# Nanobody mutations against a PadR family transcriptional regulator

Target, a PadR family transcriptional regulator from Myxococcota: MQDDLHKEASAWRSQLRKGTLELAVLLLLRRGRRYGLEIVDVLNEAGLGISEGSIYPLLSRLKAEKKVTTEWVQAEAGHAHKYYELTDHGRQTCSLLLEAWRDYVAAFDRLAGKKG

Starting nanobody, numbered sequentially along the chain: QVQLVESGGGSVQAGGSLRLSCAASGQTSILIVMGWFRQAPGKEREGVAALDTDEGKAYYADSVKGRFTVSLDNAKNTVYLQMNSLKPEDTALYYCAAISRGSFSLGDHGYFDYWGQGTQVTVSA

Backbone model:
Amino acid sequence: MQDDLHKEASAWRSQLRKGTLELAVLLLLRRGRRYGLEIVDVLNEAGLGISEGSIYPLLSRLKAEKKVTTEWVQAEAGHAHKYYELTDHGRQTCSLLLEAWRDYVAAFDRLAGKKG
Amino acid sequence: QVQLVESGGGSVQAGGSLRLSCAASGQTSILIVMGWFRQAPGKEREGVAALDTDEGKAYYADSVKGRFTVSLDNAKNTVYLQMNSLKPEDTALYYCAAISRGSFSLGDHGYFDYWGQGTQVTVSA
């Protein structure tokens, strides 16, 4: 019984992360361009739990949807990173998704008995 | 989930040319960088050339600049290494390699997750 409840909570958190990952990435990129491993590090430090295997398919899709552009930047000694930067479309998407997210959270807070 | 198969290796006299091919199959859309490494007996794998699969920017080791050219045919998911002015020190087992991440270094084969079985290049004096 208790182990089943922990499994349900874990599954729910996984679904929530999947459903909100795009907004999280767009919010980070709104603060400045970043490369994929930086995004993974920042999101994990924020407690959002994401793997390298999850971030790169998303970034590829965001580029295909013209929400980001890319640039390879090469440092001395041959290291190179592909940076992602929001387009105007990406910024507009981020603003709309963030507004929708805030409205959704407020509605849930009202249901839970909080003063929204 | 990604397989890489090299071809085009062989024996050639110094000054000659060879063209290596690496065909990618499987979930190739996740590949961000493809390239070539080589390993001579008793030595560490070293990076030779790489390119990004989206914009085609190429990177080369200093030892091969001006002699080797990496290119990509996206329609065939195939990367090529044109090797000109070959020298005996180019003798090695050549590996195709790829990554699904947007970070790499030719100086660190540990960045690359997908590897072919290798094709031998032998350059005689």

All structures and binding effects described here are computed predictions, not measurements.

## The CDR3 loop

The first variant is G102→A in CDR3, where the binder's glycine makes backbone hydrogen bonds to target Y56 and K82. It shows improved predicted binding and becomes the parent. Alanine keeps those bonds and packs against target Y56, W72 and K82, so its methyl group probably fills a small gap.

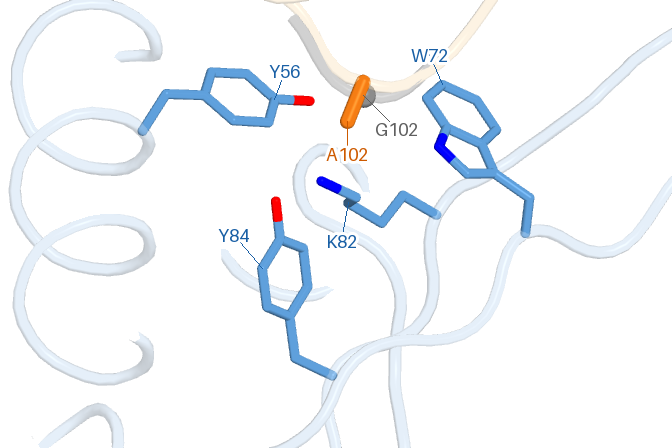
G102→A beside target Y56, W72, K82 and Y84, with the old side chain gray, the new one orange and target residues blue. Dashes in these pictures mark polar contacts in a single prediction; the text goes by what most predictions agree on, which may be fewer bonds.

D113→G replaces a CDR3 aspartate that has no steady target contact. It greatly weakens predicted binding. Glycine makes no contact either, but packing is lost elsewhere, including binder R101 on target E52 and binder A102 on target W72. The aspartate may help hold the loop in shape.

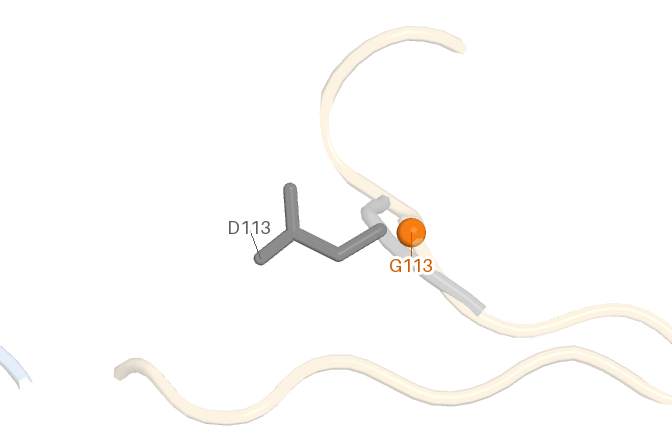
D113→G, with no target residue near enough to draw.

## Around the target's strands

K57→F and Y59→L come together in CDR2, where the lysine lies on target W72 and the tyrosine on target Q74 and A80. Predicted affinity increases, and this variant becomes the parent. F57 covers both W72 and A80, while L59 keeps Q74. Elsewhere, binder E55 gains a salt bridge to target K82, and binder R101 reaches target L37. A ring plausibly suits this nonpolar surface better than lysine, though neither mutation is tested alone.

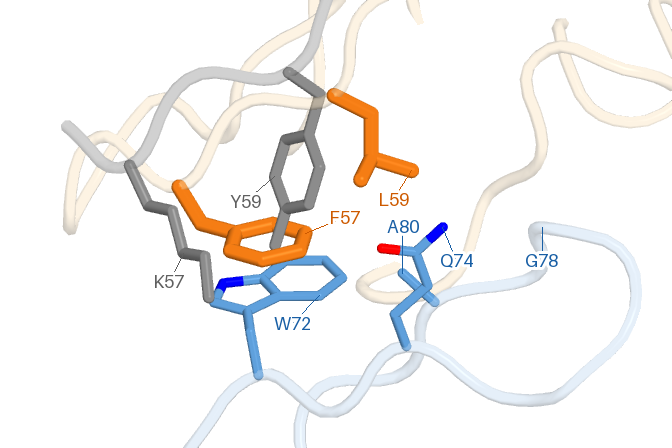
K57→F and Y59→L with target W72, Q74, G78 and A80.

S103→M changes a CDR3 serine that packs on and hydrogen-bonds to target H81. The modelled interaction loses strength against the parent. Methionine touches H81 and adds target L37 but gives up the hydrogen bond, which appears to be worth more than the extra packing.

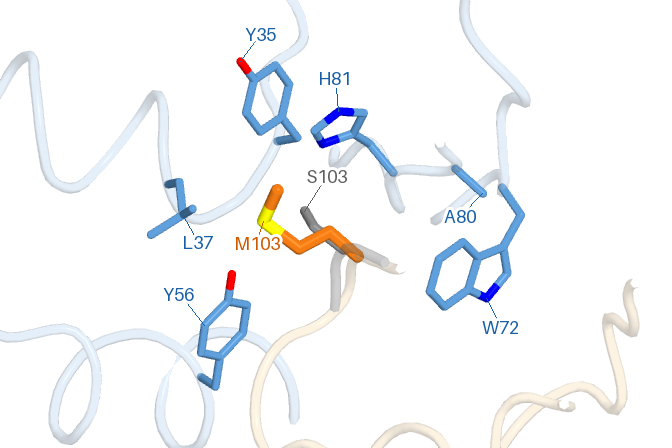
S103→M among target Y35, L37, Y56 and H81.

The next variant combines I32→M, R101→Y and F104→Y. In the parent, I32 touches target Y56, R101 packs on target L37, E52 and Y56 and forms a salt bridge with E52, and F104 rests on target W72. With these installed, the nanobody is predicted to be an inferior binder. M32 and Y104 keep their predecessors' contacts, whereas Y101 loses E52 entirely. A ring may fit poorly at 101, but the three effects cannot be separated.

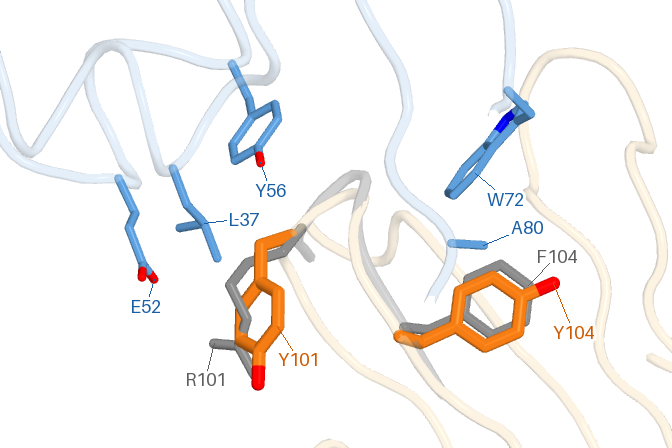
R101→Y and F104→Y with target L37, E52, Y56, W72 and A80.

V33→T and L106→N alter a CDR1 valine lying on target W72 and a CDR3 leucine that only grazes target G78. This variant is computed to be a far worse binder than the parent, and no reliable bound structure emerges. Both mutations make a nonpolar side chain polar, which could disturb either the interface or the loops' own packing.

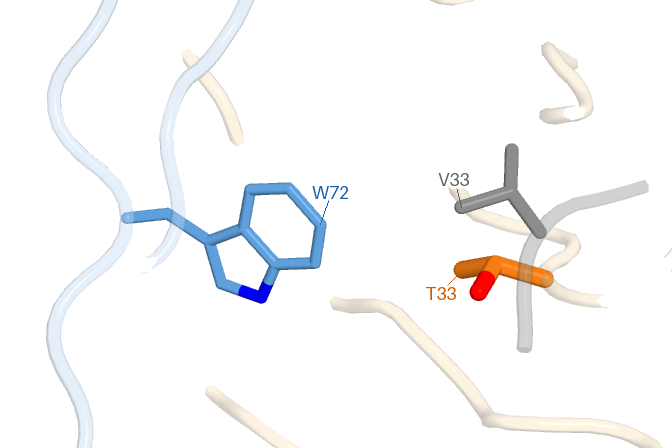
V33→T next to target W72.

I32→R, D52→P and Y111→D touch every CDR. I32 contacts target Y56, while D52 and Y111 pack on and hydrogen-bond to target W72 and H79, respectively. The variant shows essentially unchanged predicted binding and is not kept. Each new residue retains its partner, although P52 only packs and D111 only hydrogen-bonds. Binder D54 and E55 lose their salt bridges to target K63 and binder V33 leaves W72, perhaps offset by binder F57 spreading onto target V73 and Q74.

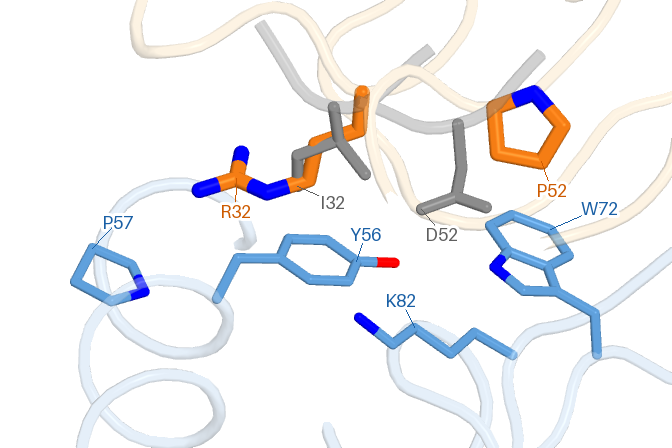
I32→R and D52→P near target Y56, P57, W72 and K82.

## The helical patch at target L37, E52 and Y56

I99→T, S100→H and R101→V rewrite a stretch of CDR3. I99 has no steady contact, S100 just brushes target Y56, and R101 spans the patch, with its salt bridge to target E52. The combination strengthens predicted binding and becomes the parent. T99 remains out of contact, H100 hydrogen-bonds to E52, and V101 packs on L37, E52 and Y56. The salt bridge is therefore dispensable in this setting, possibly because histidine takes over the polar role while a compact valine does the packing.

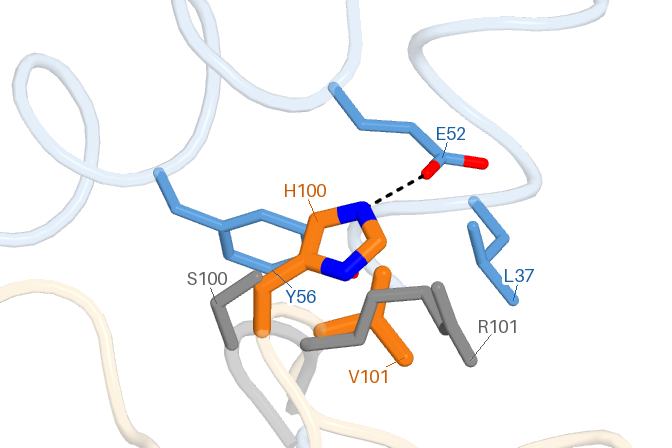
S100→H and R101→V facing target L37, E52 and Y56.

L59→I is paired with A102→L. The binder's leucine touches target Q74, and its alanine nestles among target Y56, W72 and K82. Predicted affinity falls sharply from the parent's, and the complex cannot be modelled with confidence. Leucine may be too large for the space at 102, though this pair alone cannot establish that.

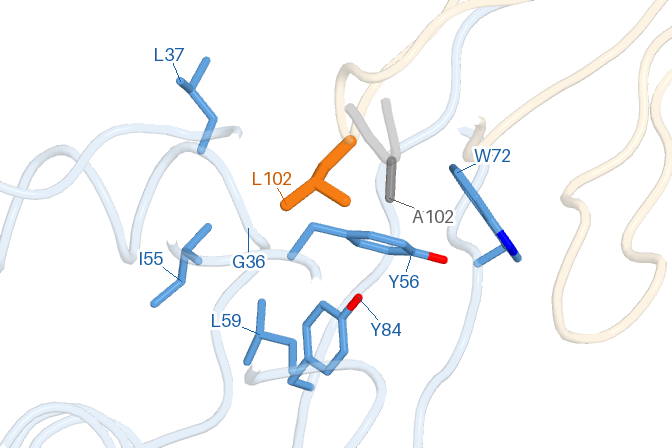
A102→L among target L37, I55, Y56, W72 and Y84.

## The edge from target Q74 to A80

F57→W enlarges the binder ring lying on target W72 and A80. The modelled interaction keeps about the strength of the parent, which stays in place. Tryptophan touches the same residues, suggesting that phenylalanine already covers the useful surface.

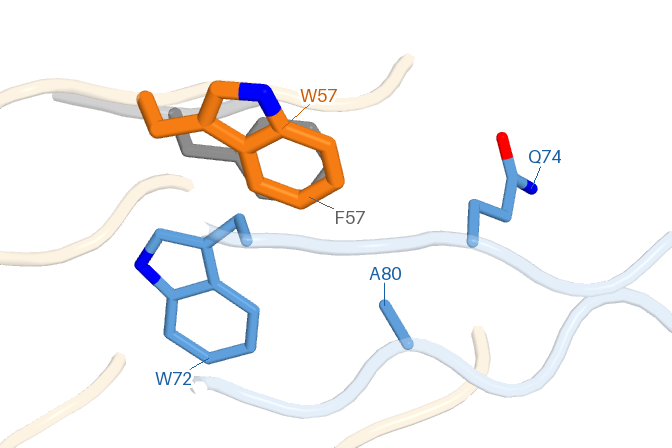
F57→W over target W72, Q74 and A80.

L59→I now appears alone, at the binder's contact with target Q74. With it installed, the nanobody is predicted to be an equivalent binder, and the parent is retained. Isoleucine packs on Q74 as leucine does. This points to A102→L as the cause of the earlier pair's large loss.

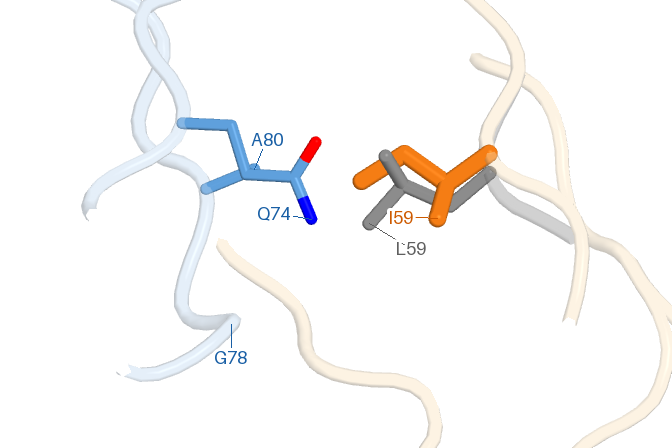
L59→I beside target Q74, G78 and A80.

D108→E lengthens a CDR3 side chain that scarcely reaches target H79. The variant is computed to be about as good a binder as the parent and is not carried forward. Glutamate does pack on H79, but this peripheral contact seems to add little.

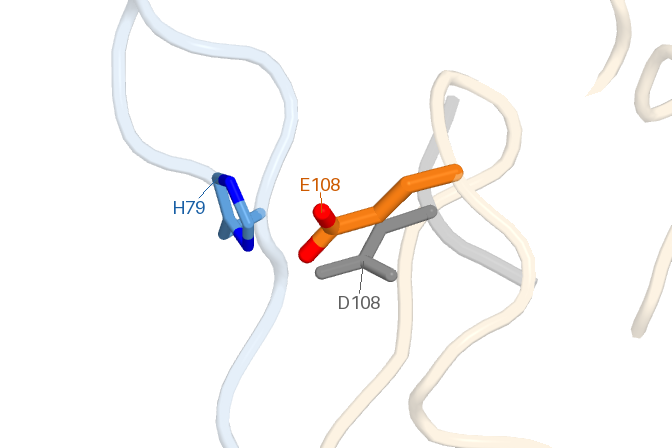
D108→E next to target H79.

## Target K63, K82 and the surface around W72

D54→F replaces a CDR2 aspartate that forms salt bridges with target K63 and K82. The variant shows reduced predicted binding. Phenylalanine finds no steady contact, and although binder D52 picks up K82, binder F104 loses target A80. An acid probably suits the lysines better than a ring does.

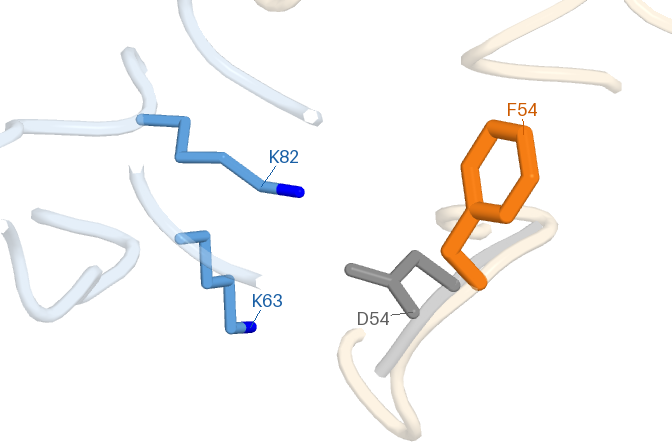
D54→F near target K63 and K82.

D54→G, E55→P and V101→F come together. Both acids pair with target K63 and K82, E55 also hydrogen-bonds to target T70, and V101 sits on the helical patch. The combination greatly weakens predicted binding, leaving no dependable model of the complex. Lost charges, a backbone altered by glycine and proline, or crowding at 101 could each contribute.

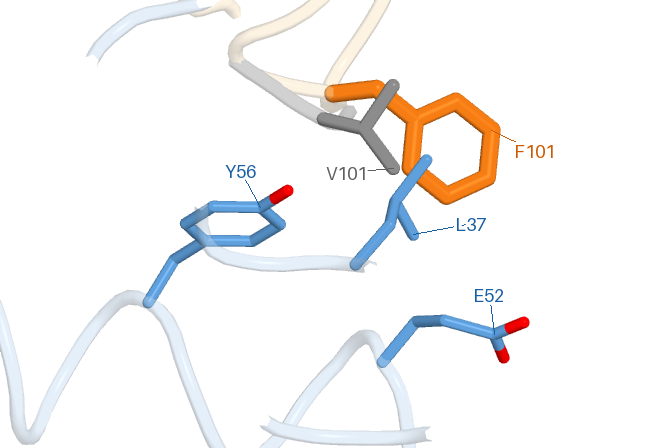
V101→F with target L37, E52 and Y56.

D52→I, F57→L and Y111→V replace binder residues touching target W72, target W72 and A80, and target H79, respectively. Predicted affinity decreases steeply, again without a trustworthy bound structure. Positions 52 and 111 accepted other residues earlier, which casts some suspicion on losing the ring at 57, but those substitutions were different and nothing isolates the cause.

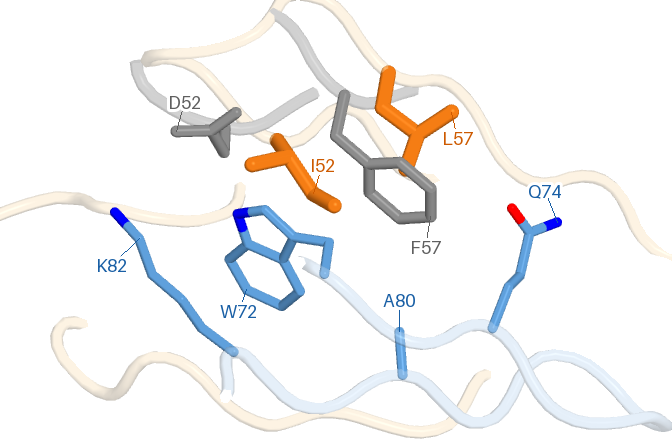
D52→I and F57→L around target W72, Q74, A80 and K82.

I32→F accompanies the reversion A102→G. I32 touches target Y56, and A102 packs on target Y56, W72 and K82. The modelled interaction loses strength against the parent. F32 keeps Y56 and reaches K82, while glycine retains only its backbone bonds. The missing methyl is the likely cause, consistent with the first variant, though F32 may contribute.

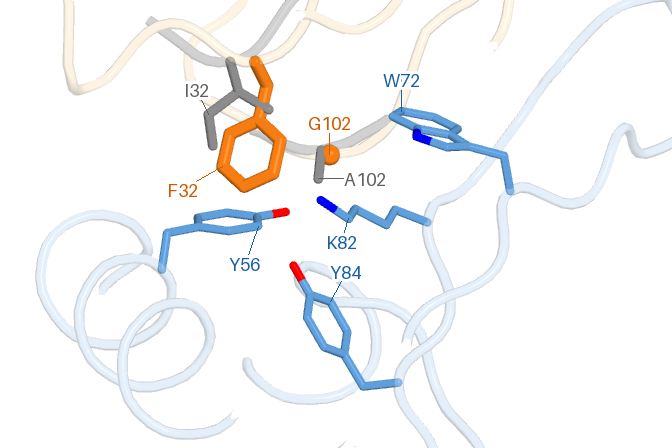
I32→F and A102→G with target Y56, W72, K82 and Y84.

F104→S changes a CDR3 residue that packs on target W72 and A80 and makes a backbone hydrogen bond to A80. With serine installed, the nanobody is predicted to be a far inferior binder. The backbone bond survives but the packing disappears, so the ring's nonpolar surface appears central here.

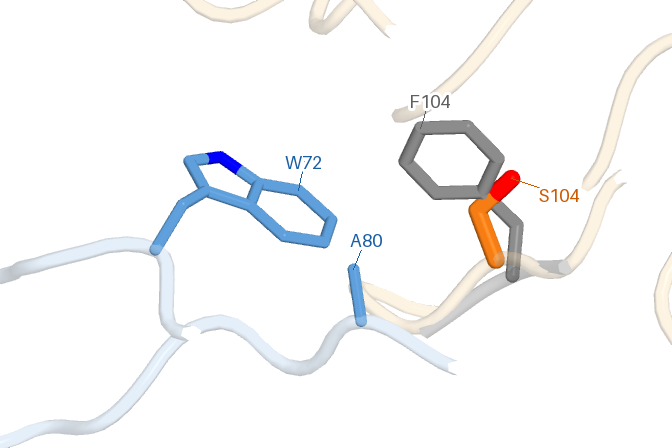
F104→S beside target W72 and A80.

D54→N, E55→Q and L59→W alter the acids paired with target K63 and K82 and the leucine on target Q74. This variant is computed to be a far worse binder than the parent. The neutral amides only skim the lysines, W59 shifts to target W72, and binder F57 loses target A80. Removing the charges probably costs binding, although the bulky tryptophan may share responsibility.

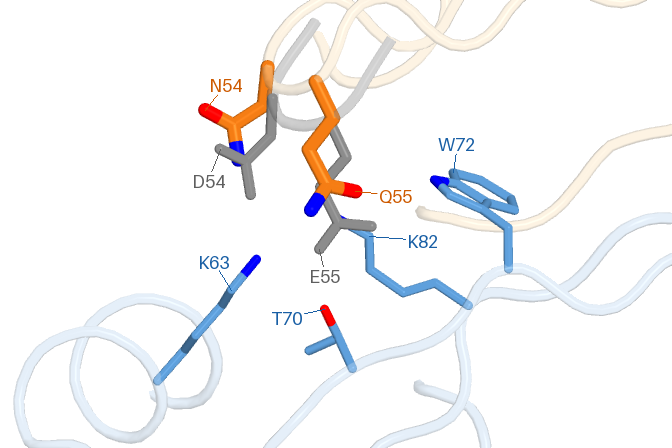
D54→N and E55→Q facing target K63, T70, W72 and K82.

## The assembled interface

The best design carries K57→F, Y59→L, I99→T, S100→H, R101→V and G102→A. It is predicted to bind far better than the starting nanobody, and its interface is modelled with confidence.

Final sequence: QVQLVESGGGSVQAGGSLRLSCAASGQTSILIVMGWFRQAPGKEREGVAALDTDEGFALYADSVKGRFTVSLDNAKNTVYLQMNSLKPEDTALYYCAATHVASFSLGDHGYFDYWGQGTQVTVSA

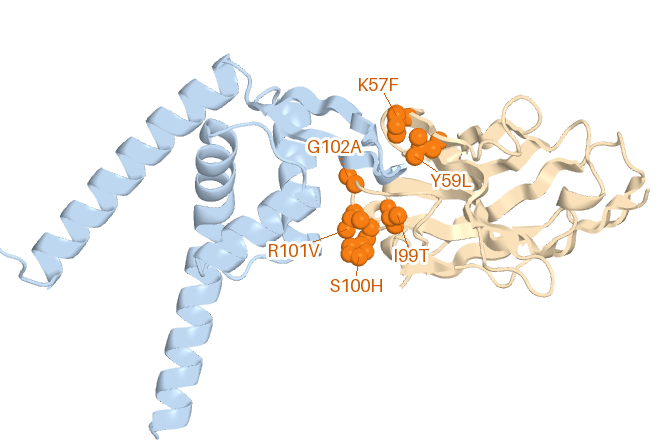
The final complex, with the target pale blue, the binder pale orange and side chains that differ from the start shown as orange spheres.

The predictions favor nonpolar cover over target W72 and A80, supplied by an aromatic ring at binder 104 and phenylalanine or tryptophan at 57, with V33 alongside. They prefer alanine at 102, whose backbone bonds to target Y56 and K82: glycine seems to leave a gap, and leucine seems too large. On the helical patch they favor H100 with V101, tested only together with T99.

Around this core, the favored binder residues are acids at 54 and 55 for the target lysines, serine at 103 for target H81, and leucine or isoleucine at 59 for target Q74. The K63 salt bridges can be lost without a net predicted penalty in one combination, and extra bulk at 57 or 108 brings no clear gain.

The predictions argue against serine at binder 104, methionine at 103, phenylalanine at 54 and glycine at 113, even though that last position has no steady target contact. Rings at 101 and polar residues at 33 and 106 also warrant caution, though the evidence against them comes only from combined mutations.